Client: What chemical problem does this site on the phage head closure protein from Epibacterium ulvae pose for a nanobody?

Consultant: Its strands and loops mix acidic and basic side chains with aromatic and aliphatic ones. A binder must cover nonpolar surface without stranding charges or hydrogen-bonding groups away from water. The structures, and every verdict on whether a change helps, harms or preserves binding, come from computation rather than measurement.

Client: The target sequence is: MHLIERVEFHSPLEERDRLGGRKPRWNSEFPTRAAFQYLRGGEKVLAGRIAGTQTLIATIRKSDLSDGVENSWMMLDRATGKEYAIRGIEPNRDKPRQYLDILCETVT

The starting nanobody, numbered sequentially along its chain, is: QVQLQESGGGLVQAGGSLRLSCAASGSISSFNYMGWYRQAPGKLRELVAAISKDGITNYADSVKGRFTISRDNAKNTVYLQMNSLKAEDTAVYYCNAKLLTSTGLELYWGQGTQVTVSS

The two are predicted to dock like this:
């Protein structure tokens, strides 16, 4: 398993600015390493946002921190700044006690 | 208070070129990521190009080979060189910046600049 990608998981944050408006922000929860498997368009995307959308499976090591990841969270690719919505979280098919597979889709 | 200001948009004939600029103002260090999104009428906003503080770039497939993103970290300014423009490049282009702090990720957006490509 080659976990070469640097990612960071963020939980949603509702924060009001000084003027009372909502400011988009994310809480940084934890960084980790991931392996990306890029999926062809339309393979898992059922939301109708296929054009311009990139879907991948991010495999990460299981830990107390990764067990807390939820579908409302966001995965940030630290190298590029790409944001991914989390669409599903499953134990890794080959090594389910050691790794999680996270279905990710680009955020628009 | 951080503000992003785009410039360089306008009307151009197909095959032509434009250079967009986005300058950040306010007291802040260099952003971790800067980039450009675009939105055409009736469509979702899409990423066009992004560049990290370290110069790592990412492009939408539809613009690869035609657009080049660059940045000046000292000036907190990002540029988008758009060559070989096509009618489908017509959109409002939005500057985006991301700052990783010790507690979270902060997102900043510009107001947008119109790019219109006539055939």
């Amino acid at each position: 398993m080659h976990l070469i990608e640097r990612v960071e998981f963020h939980s949603p944050l509702e924060e009001r600015d000084r003027l009372g408006g909502r400011k988009p922000r994310w809480n940084s929860e934890f960084p980790t390493r991931a392996a990306f498997q890029y999926l062809r368009g339309g393979e898992k995307v059922l939301a109708g946002r296929i054009a311009g959308t990139q879907t991948l499976i991010a495999t990460i090591r299981k830990s107390d921190l990764s067990d807390g990841v939820e579908n409302s969270w966001m995965m940030l690719d630290r190298a590029t700044g790409k944001e991914y919505a989390i669409r599903g979280i499953e134990p890794n098919r080959d090594k389910p006690r050691q790794y999680l597979d996270i279905l990710c889709e680009t955020v628009t | 208070q951080v503000q992003l200001q785009e410039s360089g948009g306008g009307l151009v004939q197909a095959g032509g070129s434009l250079r967009l600029s986005c300058a950040a103002s306010g007291s802040i260090s260099s952003f971790n990521y800067m980039g450009w999104y675009r939105q055409a009428p009736g469509k979702l906003r899409e990423l066009v190009a992004a560049i990290s503080k370290d110069g790592i770039t990412n492009y939408a497939d539809s613009v690869k080979g035609r657009f080049t993103i660059s940045r000046d970290n000292a000036k907190n300014t990002v540029y988008l060189q758009m060559n070989s423009l096509k009618a489908e490049d017509t959109a409002v282009y939005y500057c985006n910046a991301k700052l990783l702090t010790s507690t979270g990720l902060e997102l900043y957006w510009g107001q947008g600049t119109q790019v219109t490509v006539s055939s």

What does A50D do in the nanobody's CDR2?

Consultant: The modelled interaction gets much weaker. Ala50 has no lasting contact with the target, and the mutant cannot be placed reliably. One possibility is that a carboxylate is costly to bury so near the target's Thr80 to Lys82 stretch.

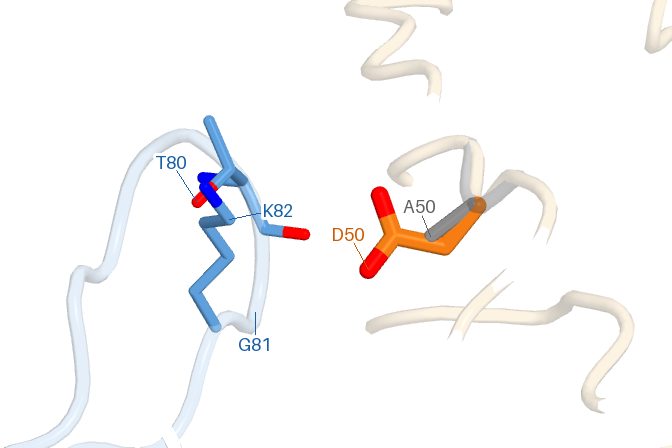
A50D overlaid on the parent's pose near target Thr80, Gly81 and Lys82, with the old side chain gray, the new one orange and target residues blue. Here and below, any dashes link polar atoms that lie close in one sampled model; the text goes by what most predictions agree on, which may be fewer bonds.

Client: And L105D, in CDR3?

Consultant: It is a far poorer predicted binder. Leu105 rests against the target's Trp26, and their backbones share a hydrogen bond. The aspartate mutant has no dependable pose, plausibly because a charged group replaces hydrocarbon beside the indole ring.

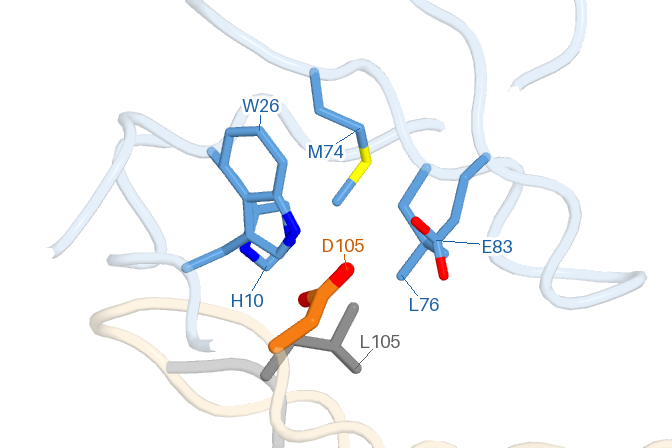
L105D overlaid on the parent's pose, with target His10, Trp26 and Glu83.

Client: What about L105F?

Consultant: Predicted affinity decreases sharply. Phenylalanine is nonpolar, yet no convincing arrangement replaces leucine's contacts with target Trp26. I infer that shape matters too, and that a flat ring fits less well than a branched chain.

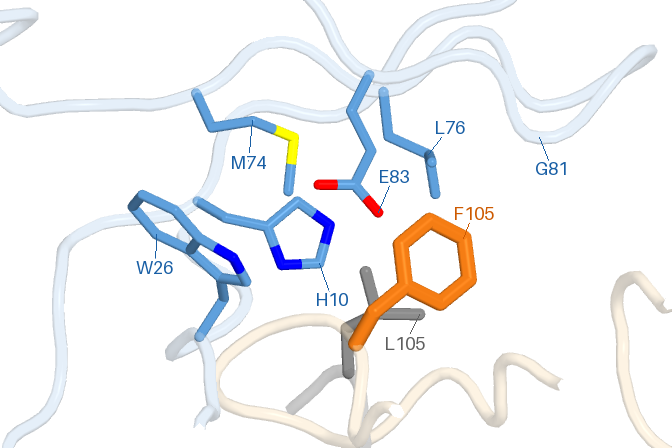
L105F overlaid on the parent's pose, with target His10, Trp26 and Leu76.

Client: How does Y33L fare in CDR1?

Consultant: It is predicted to diminish binding greatly. Tyr33 lies against the target's Arg78, Thr80 and Gly81 and hydrogen-bonds to the Arg78 backbone. Leucine has neither the ring nor the hydroxyl, which may be why the mutant's placement is uncertain.

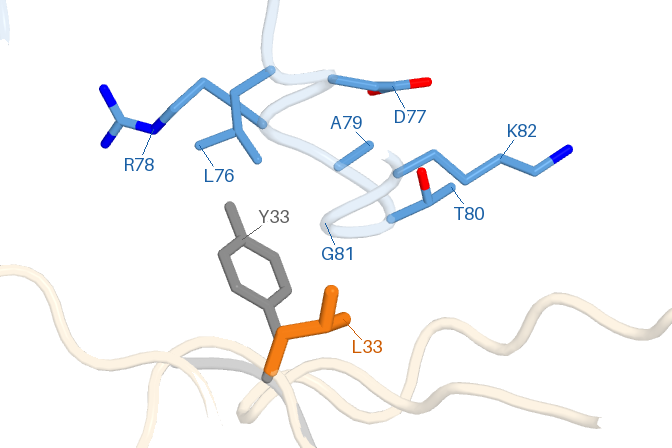
Y33L overlaid on the parent's pose, with target Arg78, Thr80 and Gly81.

Client: What happens with S52R in CDR2?

Consultant: The modelled interaction gets weaker. Ser52 only grazes the target's Ala79, and arginine gives no trustworthy pose. A long cation near target Arg78 could be unwelcome, though the contacts don't establish that.

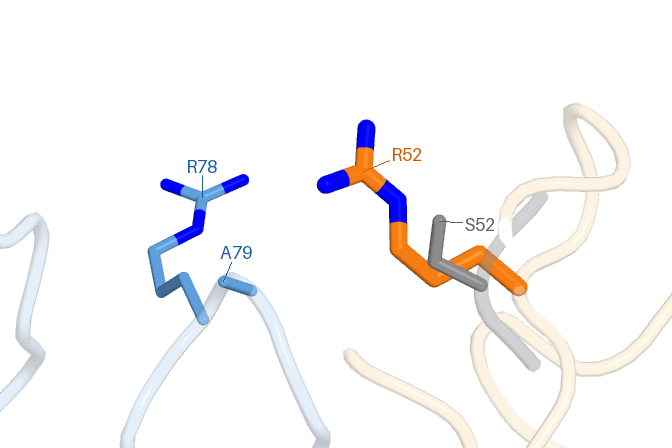
S52R with target Arg78 and Ala79.

Client: And L100F, in CDR3?

Consultant: This mutant is a much poorer predicted binder. Leu100 nestles against the target's Leu76 and Arg78, whereas the phenylalanine version finds no settled position. The larger, stiffer side chain may not fit there.

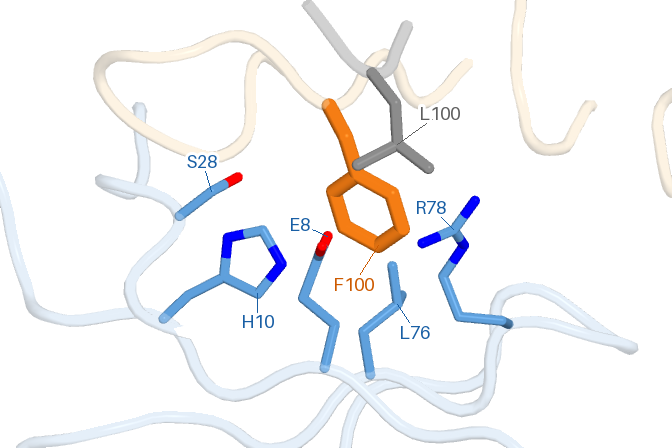
L100F overlaid on the parent's pose, with target Leu76 and Arg78.

Client: What does G104L do in the same loop?

Consultant: Predicted affinity increases greatly, so this mutant becomes the parent sequence. Gly104 only brushes the target's Trp26, Asn27 and Ser28, while Leu104 makes a backbone hydrogen bond to Ser28. Nearby, the nanobody's Leu105 gains contact with target His10, and its Leu107 forms a backbone-to-backbone hydrogen bond with target Pro24. Replacing flexible glycine probably steadies the loop along the target's strand, so the benefit extends beyond one side chain.

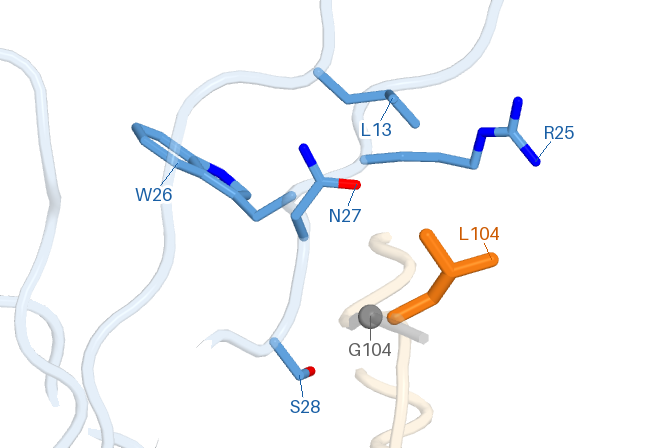
G104L with target Arg25, Trp26, Asn27 and Ser28.

Client: With Leu104 in place, how does Y33K do?

Consultant: The modelled interaction gets far weaker, and no reliable pose emerges. Lysine can donate hydrogen bonds, but it lacks the flat face that tyrosine lays on the target's Arg78, Thr80 and Gly81. Its positive charge may also sit badly near Arg78.

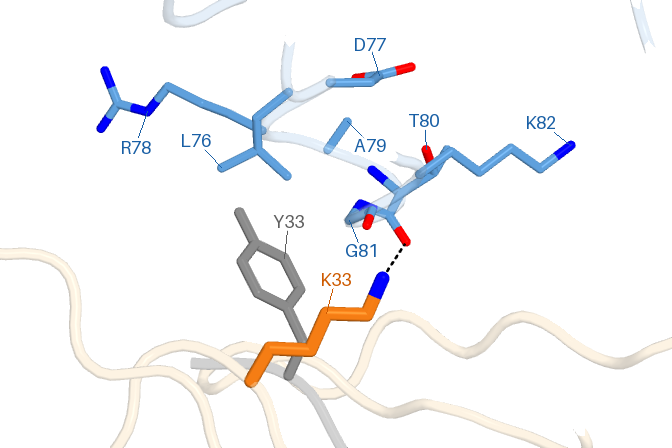
Y33K with target Arg78, Thr80, Gly81 and Lys82.

Client: What about L107D in CDR3?

Consultant: A large decrease in affinity is predicted. Leu107's packing and backbone hydrogen bond with target Pro24 disappear, and Asp107 sits close to the target's Glu83. The nanobody's Leu100 picks up contact with target Glu8, but that seems little compensation for lost packing and two negative charges side by side.

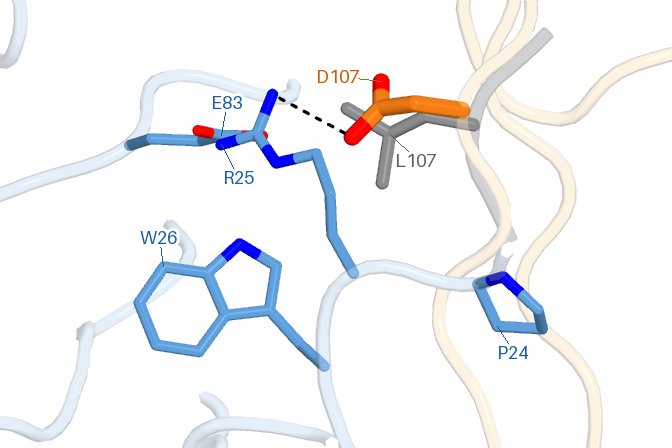
L107D with target Pro24 and Glu83.

Client: And L107A?

Consultant: It is a poorer predicted binder than the parent sequence, though the drop is smaller than with aspartate. Alanine makes only glancing contact with target Pro24 and loses the backbone hydrogen bond, while the nanobody's Lys98 gains one to the target's Gly81 backbone. Together, the two mutants suggest that nonpolar bulk holds this segment in place and that a negative charge adds a further penalty.

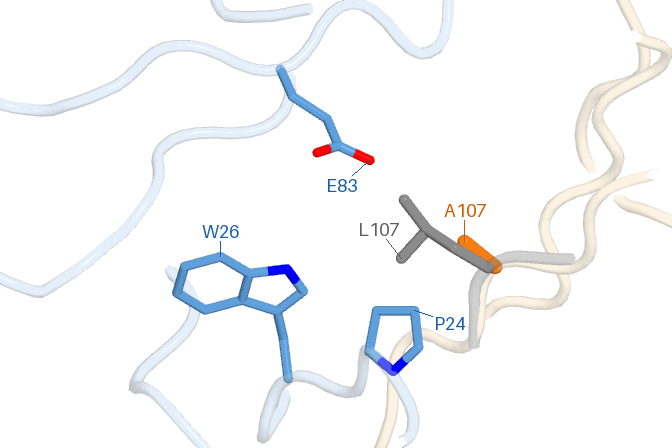
L107A with target Pro24, Trp26 and Glu83.

Client: How does S102G fare in CDR3?

Consultant: It is predicted to diminish binding substantially. Ser102 scarcely reaches target Ser28, and glycine has no persistent contact. The nanobody's Leu104 gains packing on target Arg25 but loses its backbone hydrogen bond to Ser28. Glycine may loosen the turn, which would explain how a residue with so little contact can matter.

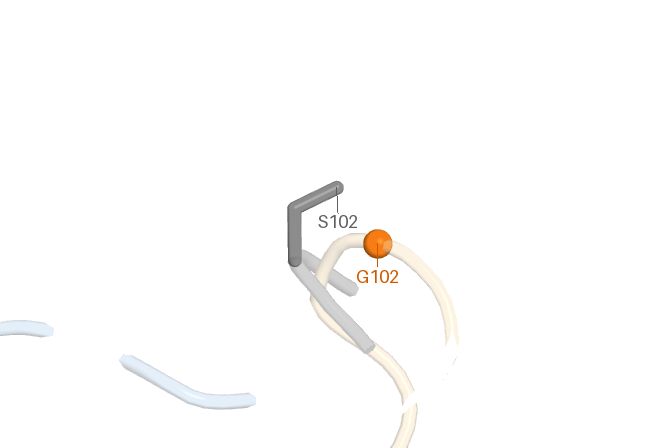
S102G with the parent overlaid on the mutant's pose and no target residue near enough to draw.

Client: What does L105G do?

Consultant: The modelled interaction gets much weaker. In this parent sequence, Leu105 touches both His10 and Trp26 of the target and pairs with the Trp26 backbone. Glycine could in principle keep that hydrogen bond, yet the mutant has no credible pose, suggesting that the side chain secures it.

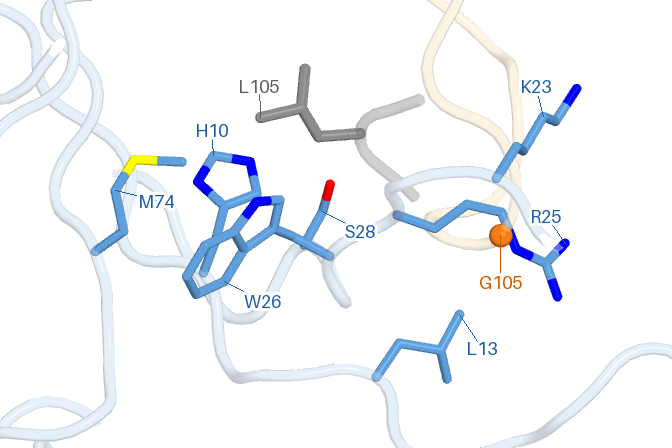
L105G overlaid on the parent's pose, with target His10 and Trp26.

Client: And E106D, next door?

Consultant: It is predicted to boost binding, and this mutant becomes the parent sequence, with Leu104 retained. Glu106 forms a salt bridge with target Arg25 in the starting design, but after G104L it merely leans on that residue. Asp106 has both the packing and the salt bridge. Being one methylene shorter, it probably positions the carboxylate better for the loop's present arrangement.

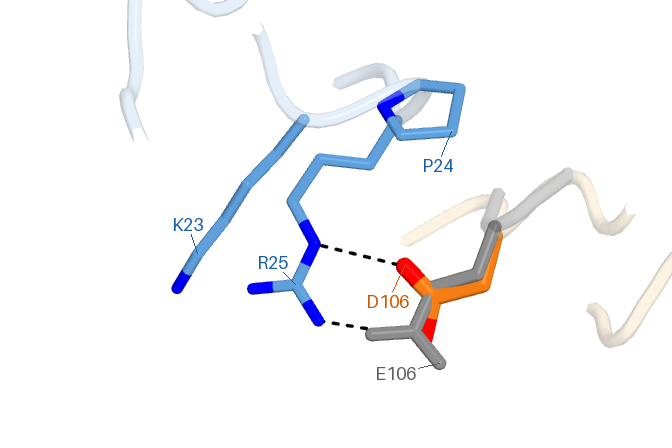
E106D with target Lys23, Pro24 and Arg25.

Client: On that background, what about L105R?

Consultant: Predicted affinity decreases steeply. Arginine can stack on aromatic rings, but here no well-defined complex replaces leucine's fit against target His10 and Trp26. Its length and charge both seem ill suited to that spot.

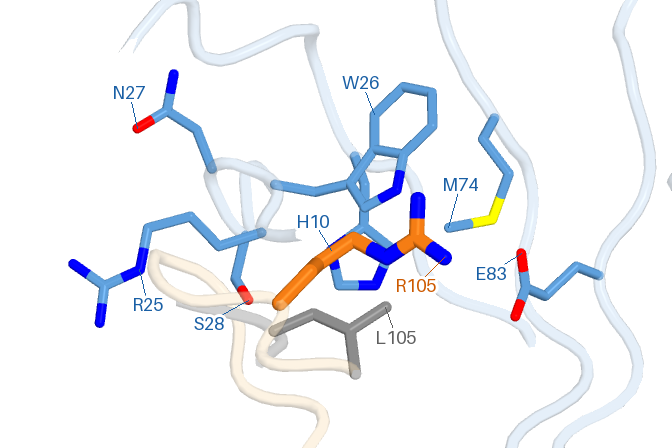
L105R overlaid on the parent's pose, with target His10, Trp26 and Met74.

Client: How does L105W do?

Consultant: It is a far poorer predicted binder. Leucine's contacts with target His10 and Trp26 again give way to an uncertain pose. As with phenylalanine, the likely trouble is a rigid ring where a compact aliphatic group fits.

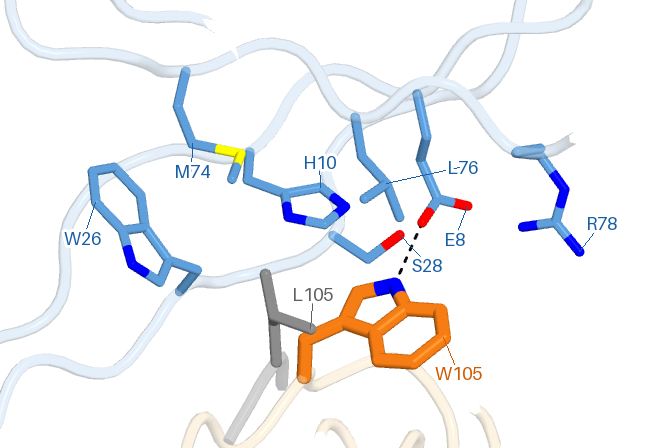
L105W with target His10, Trp26, Met74 and Leu76.

Client: What happens with Y33T?

Consultant: The modelled interaction gets considerably weaker, with no dependable placement. Threonine keeps a hydroxyl but is probably too short to reach the target's Arg78 backbone or cover Thr80 and Gly81. Since leucine and lysine also fall short, tyrosine's combination of ring, reach and hydroxyl appears important.

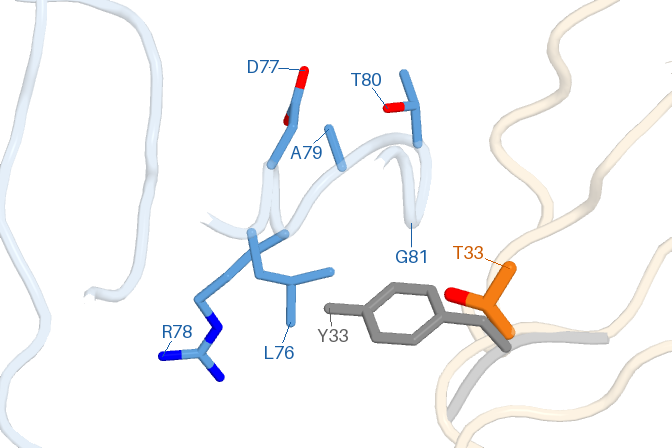
Y33T with target Arg78, Thr80 and Gly81.

Client: Which design is best overall?

Consultant: G104L+E106D, a far better predicted binder than the starting nanobody, although confidence in its modelled interface is only moderate. Its sequence is: QVQLQESGGGLVQAGGSLRLSCAASGSISSFNYMGWYRQAPGKLRELVAAISKDGITNYADSVKGRFTISRDNAKNTVYLQMNSLKAEDTAVYYCNAKLLTSTLLDLYWGQGTQVTVSS

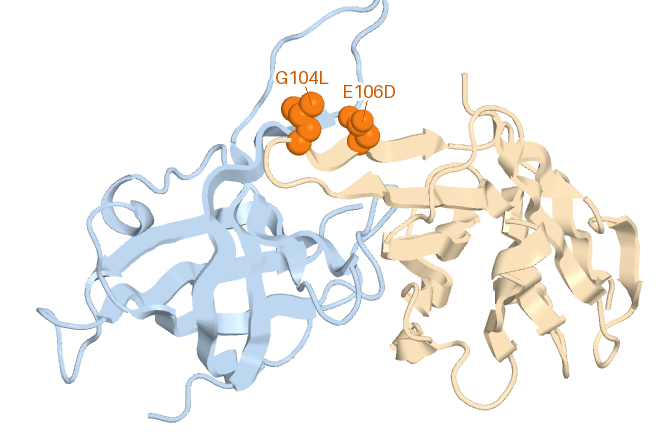
The whole final complex, with the target pale blue, the nanobody pale orange and the G104L+E106D side chains as orange spheres.

Client: So what does this target want from a binder?

Consultant: The predictions favor a CDR3 that runs along the target from Pro24 to Ser28, held by backbone hydrogen bonds from the nanobody's Thr101, Thr103, Leu104, Leu105 and Leu107. They favor leucine at 104 beside target Arg25, at 105 against His10 and Trp26, and at 107 against Pro24. Leucine also beats phenylalanine at 100, which in the final design touches target Glu8.

A short acidic side chain at 106 pairs with target Arg25, and the nanobody's Lys98 pairs with Glu83, although no mutant tests that bridge. Tyr33 is preferred against the target loop at Arg78, with the nanobody's Asn58 and framework Leu47, both untested, resting on nearby Lys82.

The predictions argue against glycine at nanobody positions 102, 104 and 105, aromatic rings at 100 and 105, either charge at 105, and alanine or aspartate at 107. They also disfavor aspartate at 50, arginine at 52, and giving up the tyrosine at 33.